Engineer: The target is glutaredoxin from Pseudomonadota: MSADVAPRLTLYSRSYCHLCDEMIAGLRELQAANRFEFEIIDVDRDPAFEQLYGEKVPVLAYGGRELCHYFLDRAALTALLAEIR

The starting antibody Fv is: VH: QVQLVESGGGVVRPGRSLRLSCAASGFTFSDYLMNWVRQAPGKGLEWVAYISTGSIVTYYRDSVKGRFTISRDDSKNTLYLQMNSLRTEDTAVYYCARGPPASLYDIPSEYGIDVWGLGTTVTVSS VL: DIVMTQSPLSLSVTPGEPASISCRSSQSLLRSNGNNKLDWYLQKPGHSPQLLIYLASNRFSGVPDRFSGSGSGTEYTLKISRVEAEDVGVYYCMQSRRIPLTFGQGTKLEIK

The predicted pose of the binder on its target:
């Protein structure tokens, strides 16, 4: 992997979701000390995502692989970031 | 005991600004998702915006995006709506509306809005 | 946006008689967990709205048992088994399935 490109994670999320909002806040905190980006996907705007993730949100993923869901696994994320550098 | 009291409404010309406030009491304000809902004279209810706990995310109806800003100050138990570039179609009673409480562990299985404020009237006319 | 359509838009009811209000959504309000994201509100004359029924069929705290809700998917009904004078006002359904939150047009209930 090029050291010049920040890893880009995917967060499957929904509105009116306190767990989703808490994971967003935790990701923003970790960005202060860790180099990564994340995109937020609203599962309610796509029936396929709602079927796959609707009862698991929030789901944090990288490269199609689930890292954690419901609660941010900070250790798993920092280990992933160390592994792909 | 749970109470929401809006203020800051008034009569203004198109293109001007107003800032609405909503004072909350009787509950832990910081634990609740909060909304603004409006009602034009003689008309039905129309959702305007909401803000999450912690001000982590905000959402707006399309017709107010870029003109209105929802915010909260949890230390003052107050919700705000900054309304810029006001139009005649923004004329309405504006209600502060309490959304679901923060679930510590689960997605809430609840209502969209359970407590409504008293309303404050905004009139935009030339 | 999910369009909410209420019928009738106006009702006149003799006290003690039943009333029924329908609400239809342009898309299903059913979540994959089995919850229908449909709430009912009453706005009494000169007052703010108040929650009556949530998730299609659950009475909110303090709401009399003469109010009941039913339905699923795209069709929902609010029933009042025996209308009382305090029930006058405008009834709204609201969906919270998707942003933006949207309301029906309202049903005005009057005593005759």
């Amino acid at each position: 992997m090029s050291a010049d490109v920040a890893p880009r994670l995917t967060l499957y999320s929904r509105s009116y979701c306190h767990l989703c909002d808490e994971m967003i806040a935790g990701l923003r905190e970790l960005q202060a000390a860790n180099r990564f980006e994340f995109e937020i996907i609203d599962v309610d705007r796509d029936p396929a995502f709602e079927q796959l993730y609707g009862e698991k949100v929030p789901v944090l993923a990288y490269g199609g692989r689930e890292l954690c869901h419901y609660f941010l696994d900070r250790a798993a994320l920092t280990a992933l970031l160390a592994e792909i550098r | 005991q749970v109470q929401l009291v809006e203020s800051g409404g008034g009569v203004v010309r198109p293109g001007r600004s107003l800032r609405l406030s909503c004072a909350a009491s009787g509950f832990t304000f910081s634990d609740y998702l909060m909304n603004w809902v409006r009602q034009a004279p003689g008309k039905g209810l129309e959702w305007v915006a909401y803000i999450s706990t912690g001000s982590i995310v905000t959402y707006y109806r399309d017709s107010v995006k870029g003109r209105f800003t929802i915010s909260r100050d949890d230390s003052k138990n107050t919700l705000y709506l900054q309304m810029n570039s006001l139009r005649t179609e923004d004329t309405a009673v504006y209600y502060c509306a309490r959304g679901p409480p923060a679930s510590l562990y689960d997605i809430p299985s609840e209502y969209g809005i359970d407590v409504w404020g008293l309303g404050t009237t905004v009139t935009v006319s030339s | 946006d999910i369009v909410m359509t209420q019928s009738p838009l106006s009702l006149s009811v003799t006290p003690g008689e039943p009333a029924s209000i329908s609400c239809r959504s342009s898309q299903s309000l059913l979540r994959s967990n089995g919850n229908n994201k449909l709430d009912w509100y009453l706005q009494k004359p000169g007052h703010s709205p108040q929650l009556l029924i949530y998730l299609a069929s659950n009475r909110f705290s303090g709401v009399p048992d003469r109010f009941s809700g039913s339905g699923s998917g795209t069709e929902y009904t609010l029933k009042i088994s025996r209308v009382e004078a305090e029930d006058v006002g405008v009834y709204y359904c609201m969906q919270s399935r998707r942003i933006p939150l949207t309301f029906g047009q309202g049903t005005k209930l009057e005593i005759k």

Analyst: All structures and effects here are model predictions, untested by experiment.

Engineer: Numbering each chain sequentially, with H: and L: for the antibody's heavy and light chains and no prefix for the target, what is the expected effect of H:Leu33Val + H:Val57Asn?

Analyst: H:Leu33 rests against Tyr16, and H:Val57 grazes Asp21 and Ile24. Binding is expected to diminish sharply. No reliable pose emerges, though the shorter valine may support Tyr16 less well.

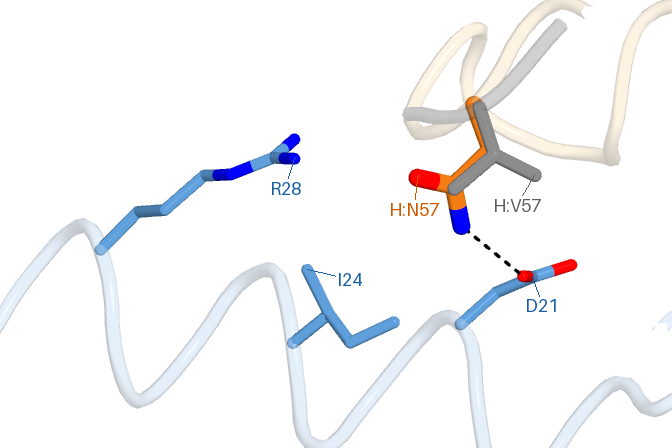
H:Val57Asn, with the old side chain gray, the new one orange, and target residues Asp21, Ile24 and Arg28 blue. Dashes in these pictures mark polar contacts in a single prediction; a bond that most other predictions lack is treated as absent in the text.

Engineer: Assess whether H:Tyr105Val + L:Asn33Tyr + L:Arg97Asn damages binding.

Analyst: H:Tyr105 has no steady contact, L:Asn33 hydrogen-bonds to Glu55 through its backbone, and L:Arg97 forms salt bridges with Asp44 and Glu50. Predicted binding suffers badly. L:Tyr33 bonds to Tyr70 and the Glu55 backbone, but the salt bridges go, as does H:Tyr50's bond to Tyr16, suggesting an unfavorable shift across the interface.

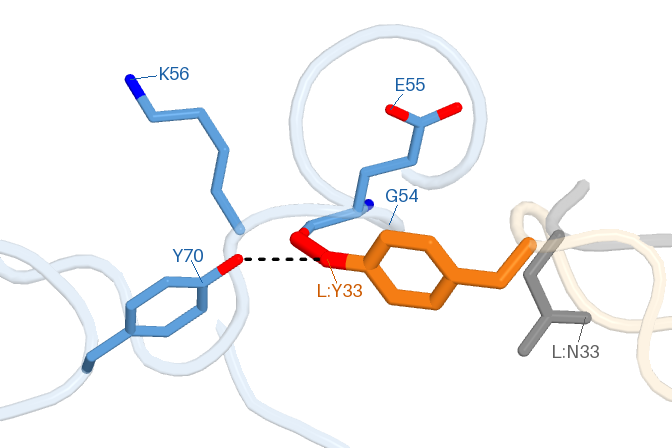
L:Asn33Tyr with Glu55 and Tyr70.

Engineer: How does L:Arg31Glu change binding?

Analyst: L:Arg31, in CDR-L1, sits near the similarly charged Arg14. The mutation severely erodes predicted binding, leaving no dependable pose. Glutamate might suit Arg14, but nearby Glu55 may repel it.

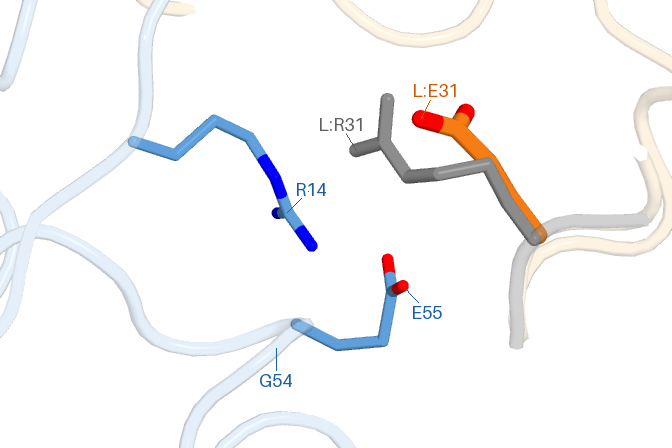
L:Arg31Glu laid onto the earlier pose, with Arg14 and Glu55.

Engineer: What should I expect from H:Leu33Ile + H:Pro100Ala + L:Arg98Lys?

Analyst: H:Leu33 and H:Pro100 touch Tyr16, the proline's backbone bonds to His18, and L:Arg98 bonds to the Asp44 backbone. Binding is expected to fall steeply. The pose is uncertain, but reshaping two neighbors of Tyr16 may loosen its fit.

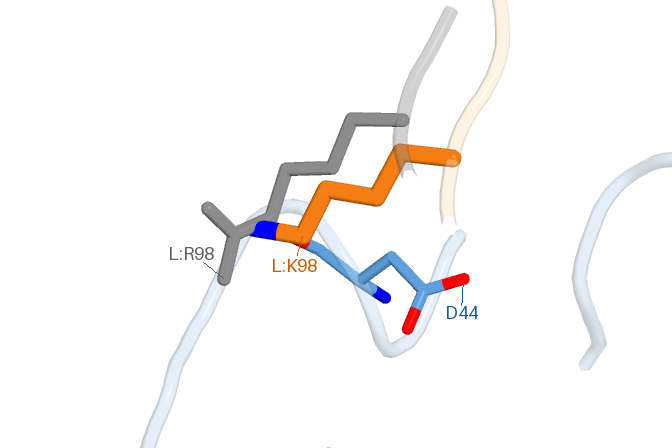
L:Arg98Lys with Asp44.

Engineer: Does H:Ile56Val + L:Arg97Tyr + L:Arg98Lys damage binding?

Analyst: H:Ile56 lies against helical Asp21, Ile24 and Ala25, its backbone bonding to Arg28, while both arginines engage Asp44. Modelled binding suffers. Valine keeps only Ala25, L:Tyr97 hydrogen-bonds to Asp44, and L:Lys98 just brushes Ser15. Reduced helix coverage may contribute, though no mutation is isolated.

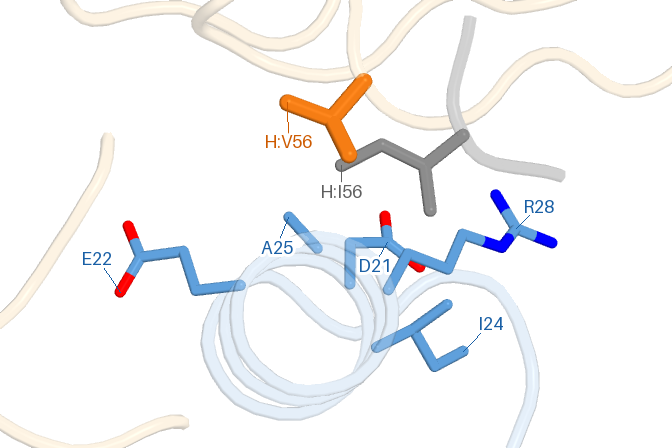
H:Ile56Val with Asp21, Ile24, Ala25 and Arg28.

Engineer: Explain briefly what H:Asn35Ile + H:Tyr105Met + L:Arg31Trp does.

Analyst: H:Asn35 hydrogen-bonds to Tyr16, H:Tyr105 lacks a stable partner, and L:Arg31 neighbors Arg14. Predicted binding erodes greatly, with no trustworthy pose. Isoleucine cannot supply that hydrogen bond, and bulky tryptophan may fit the charged patch poorly.

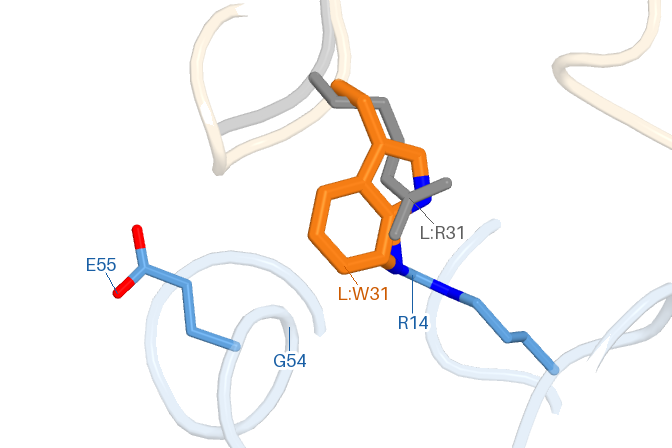
L:Arg31Trp with Arg14 and Glu55.

Engineer: What is the expected effect of H:Ser103Leu?

Analyst: This CDR-H3 serine only skims His18 and Leu19. Essentially no effect is expected, so the starting design remains the running best. Leucine merely grazes His18, probably burying too little surface to matter.

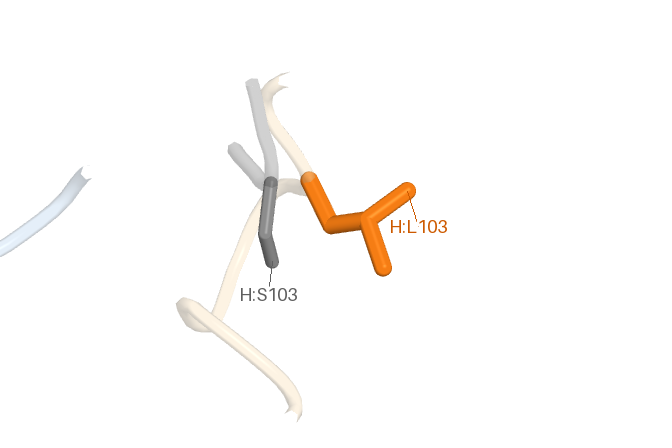
H:Ser103Leu, with no target residue close enough to draw.

Engineer: Assess whether L:Ile99Met damages binding.

Analyst: L:Ile99, in CDR-L3, contacts Ser15. Predicted binding improves, making this mutant the running best. Methionine touches both Ser15 and Tyr16, although H:Tyr59 loses Ser15. Its longer, unbranched chain probably reaches the aromatic ring more easily.

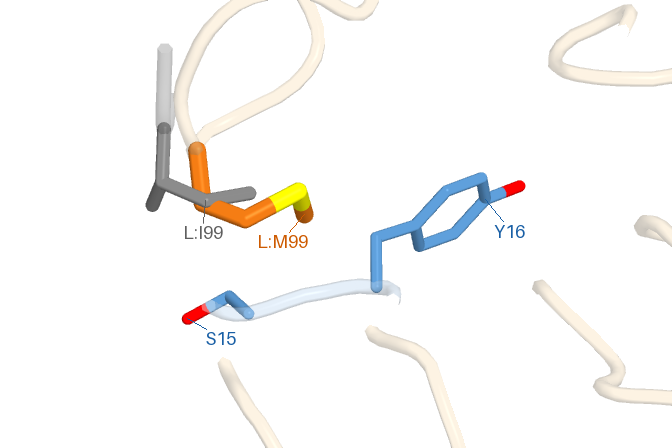
L:Ile99Met with Ser15 and Tyr16.

Engineer: How does H:Ala102Leu + L:Arg97Glu + L:Arg98Glu change binding?

Analyst: H:Ala102 holds His18 through packing and a backbone bond; both arginines contact Asp44, and L:Arg97 also pairs with Glu50. Computed binding erodes severely. No credible pose remains, perhaps because the glutamates face acids or leucine crowds His18.

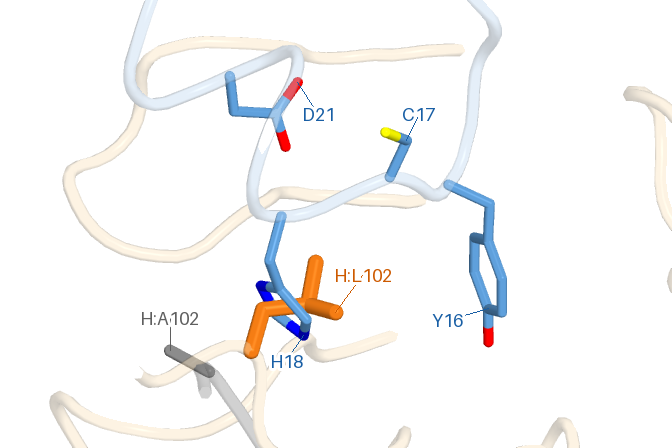
H:Ala102Leu laid onto the earlier pose, with Tyr16, His18 and Asp21.

Engineer: What should H:Ser103Arg + L:Ser32Glu do?

Analyst: H:Ser103 skims His18 and Leu19, while L:Ser32 hydrogen-bonds to Glu50 and touches Glu55. Binding is expected to diminish. H:Arg103 finds no lasting partner. L:Glu32 gains a salt bridge with Arg14, but repulsion from Asp44 and Glu50 may outweigh it.

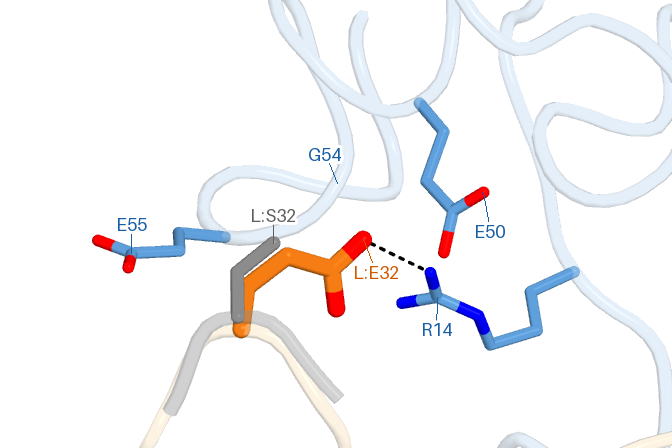
L:Ser32Glu with Arg14, Glu50 and Glu55.

Engineer: Does L:Arg97Gln damage binding?

Analyst: The arginine pairs with Asp44 and Glu50, close to Arg14. Predicted binding is stable, and the running best is unchanged. Glutamine scarcely reaches Asp44, so these salt bridges seem dispensable, perhaps because repulsion from Arg14 offsets them.

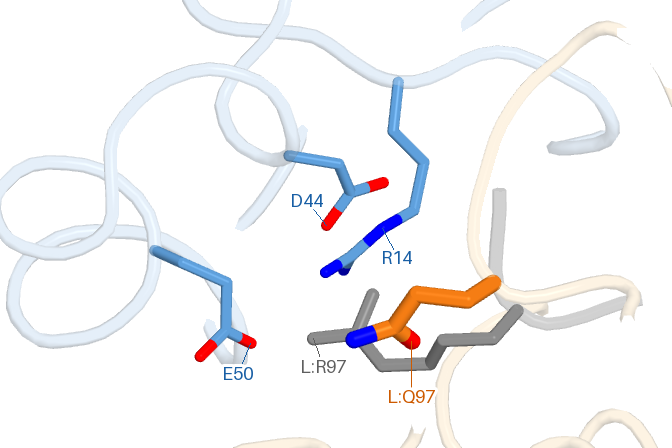
L:Arg97Gln with Arg14, Asp44 and Glu50.

Engineer: Explain how H:Tyr50Ile + L:Arg31Asp changes binding.

Analyst: H:Tyr50 lies against Tyr16 and bonds to its backbone; L:Arg31 now forms a salt bridge with Glu55. Predicted binding erodes sharply, and the pose is unresolved. Losing the tyrosine hydroxyl or placing an acid near Glu55 could each be responsible.

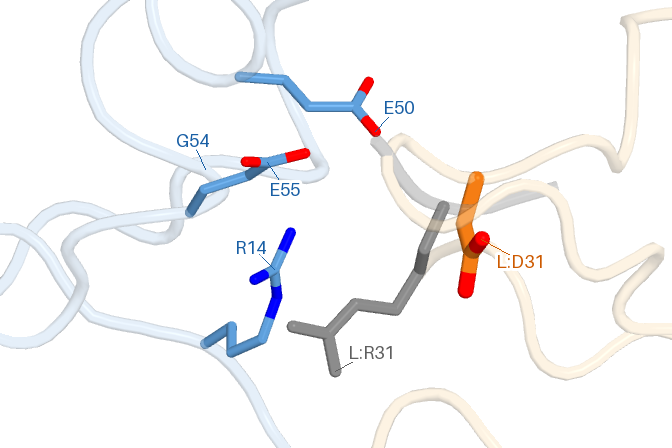
L:Arg31Asp with Arg14, Glu50 and Glu55.

Engineer: What is the expected effect of H:Pro100Trp?

Analyst: This CDR-H3 proline contacts Tyr16 and, through its backbone, His18. Binding is expected to diminish greatly, with no reliable pose. Tryptophan is probably too large here, and the loop may need proline's rigidity.

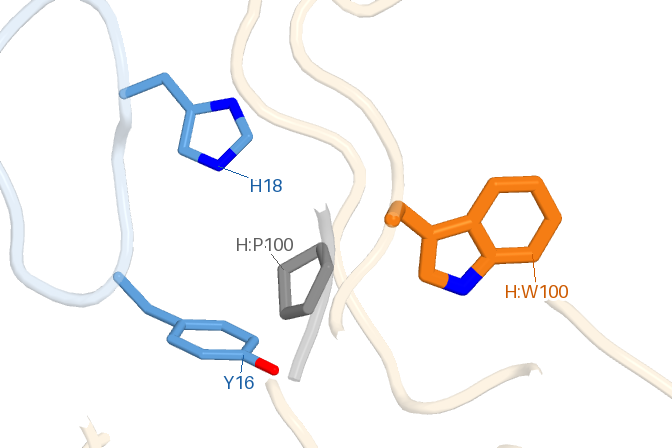
H:Pro100Trp with Tyr16 and His18.

Engineer: Assess whether H:Gly112Ala + L:Leu101Ile damages binding.

Analyst: H:Gly112 makes a backbone hydrogen bond to Tyr16, which L:Leu101 also touches. Modelled binding improves, and both mutations join the running best. Alanine keeps the bond and adds packing, while isoleucine retains contact. Together they may enclose the ring more snugly.

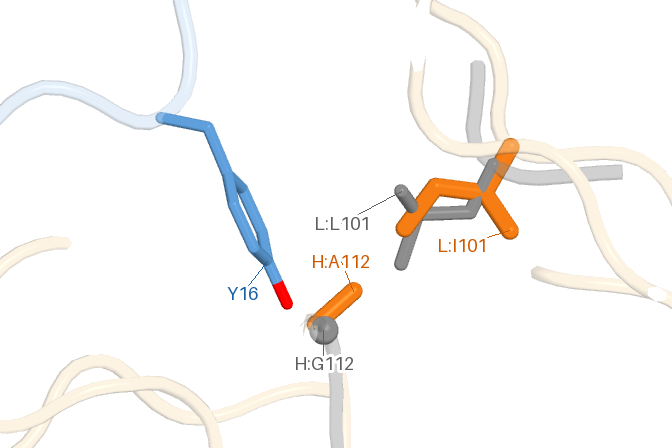
H:Gly112Ala + L:Leu101Ile with Tyr16.

Engineer: How does H:Thr53Val + H:Pro101Ser + L:Arg97Tyr change binding?

Analyst: H:Thr53 brushes His18, H:Pro101's backbone bonds to it, and L:Arg97 pairs with Asp44 and Glu50. The combination boosts predicted binding and becomes the running best. H:Val53 still brushes His18, H:Ser101 has no steady contact, and L:Tyr97 rests on Asp44. L:Arg31 switches its salt bridge from Glu55 to Asp44, L:Ser32 bonds to Glu50 instead of Glu55, and H:Ala112 loses its Tyr16 packing. The light chain may fit the acidic patch better, but no single mutation earns the credit.

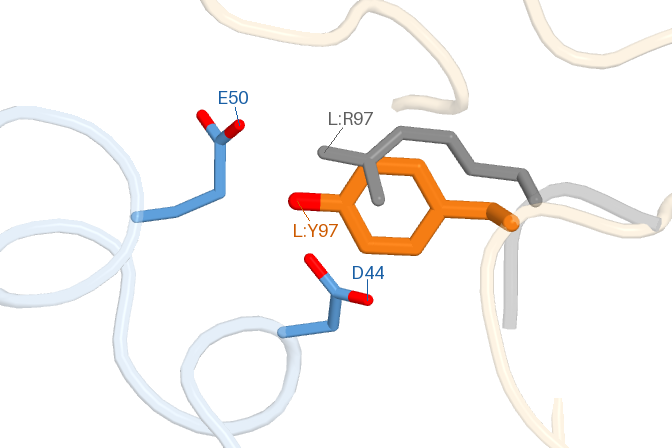
L:Arg97Tyr with Asp44 and Glu50.

Engineer: What should I expect from H:Gly99Arg + L:Tyr97Phe?

Analyst: H:Gly99 hardly reaches Tyr16, and L:Tyr97 rests on Asp44. Binding is expected to drop steeply. Arginine touches Tyr16 and bonds to its backbone, but H:Pro100 loses that residue, and phenylalanine only grazes Asp44. Crowding around Tyr16 or the missing hydroxyl may cost more than the new contacts provide.

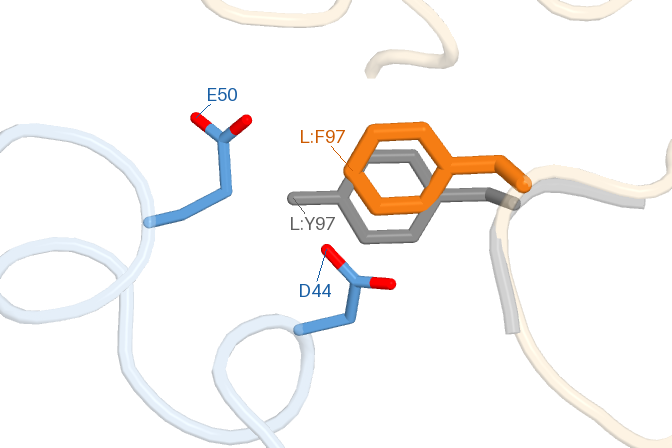
L:Tyr97Phe with Asp44 and Glu50.

Engineer: Does H:Ile56Glu + H:Ala102Lys + L:Arg98Glu damage binding?

Analyst: H:Ile56 covers the helix around Asp21, H:Ala102 touches His18, and L:Arg98 lies against Asp44 and Arg45. Predicted binding suffers heavily, without a dependable pose. The glutamates may repel Asp21 and Asp44, and lysine may crowd His18.

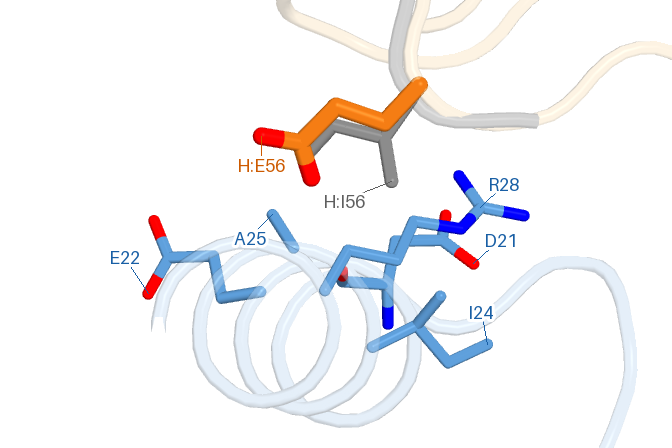
H:Ile56Glu laid onto the earlier pose, with Asp21, Ile24, Ala25 and Arg28.

Engineer: Which design is best overall?

Analyst: The one carrying H:Thr53Val + H:Pro101Ser + H:Gly112Ala + L:Arg97Tyr + L:Ile99Met + L:Leu101Ile, predicted to bind far better than the start, with a confidently modelled interface: VH: QVQLVESGGGVVRPGRSLRLSCAASGFTFSDYLMNWVRQAPGKGLEWVAYISVGSIVTYYRDSVKGRFTISRDDSKNTLYLQMNSLRTEDTAVYYCARGPSASLYDIPSEYAIDVWGLGTTVTVSS VL: DIVMTQSPLSLSVTPGEPASISCRSSQSLLRSNGNNKLDWYLQKPGHSPQLLIYLASNRFSGVPDRFSGSGSGTEYTLKISRVEAEDVGVYYCMQSYRMPITFGQGTKLEIK

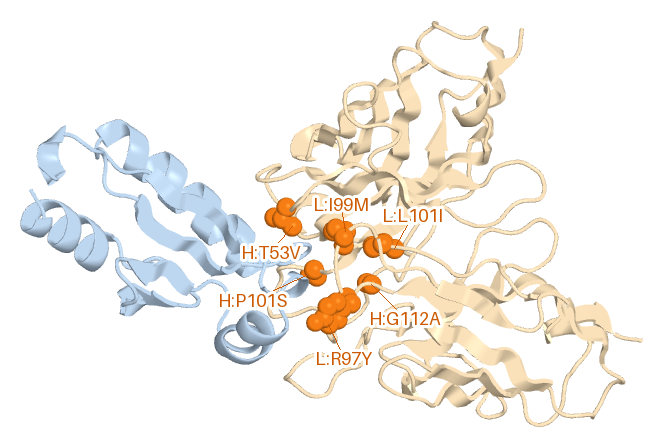
The final complex, with the target pale blue, the binder pale orange and side chains that differ from the start as orange spheres.

Engineer: What does this target want from a binder?

Analyst: The predictions favor a close-fitting pocket around Tyr16: nonpolar packing from H:Leu33, H:Pro100, L:Met99 and L:Ile101, with hydrogen bonds from H:Asn35, H:Tyr50 and the H:Ala112 backbone. Beside it, they favor hydrophobic H:Ile56 on the helix and small H:Ala102 at His18. The acidic patch of Asp44, Glu50 and Glu55 suits positive L:Arg31 and L:Arg98 alongside neutral, polar L:Ser32, L:Asn33 and L:Tyr97.

They argue against bulky replacements for H:Gly99 or H:Pro100, removing Tyr16's hydrogen-bond partners, and adding acids to the light-chain loops, even near Arg14. Many of these preferences rest on combined mutations; the most direct support is for L:Met99, L:Arg31 and H:Pro100.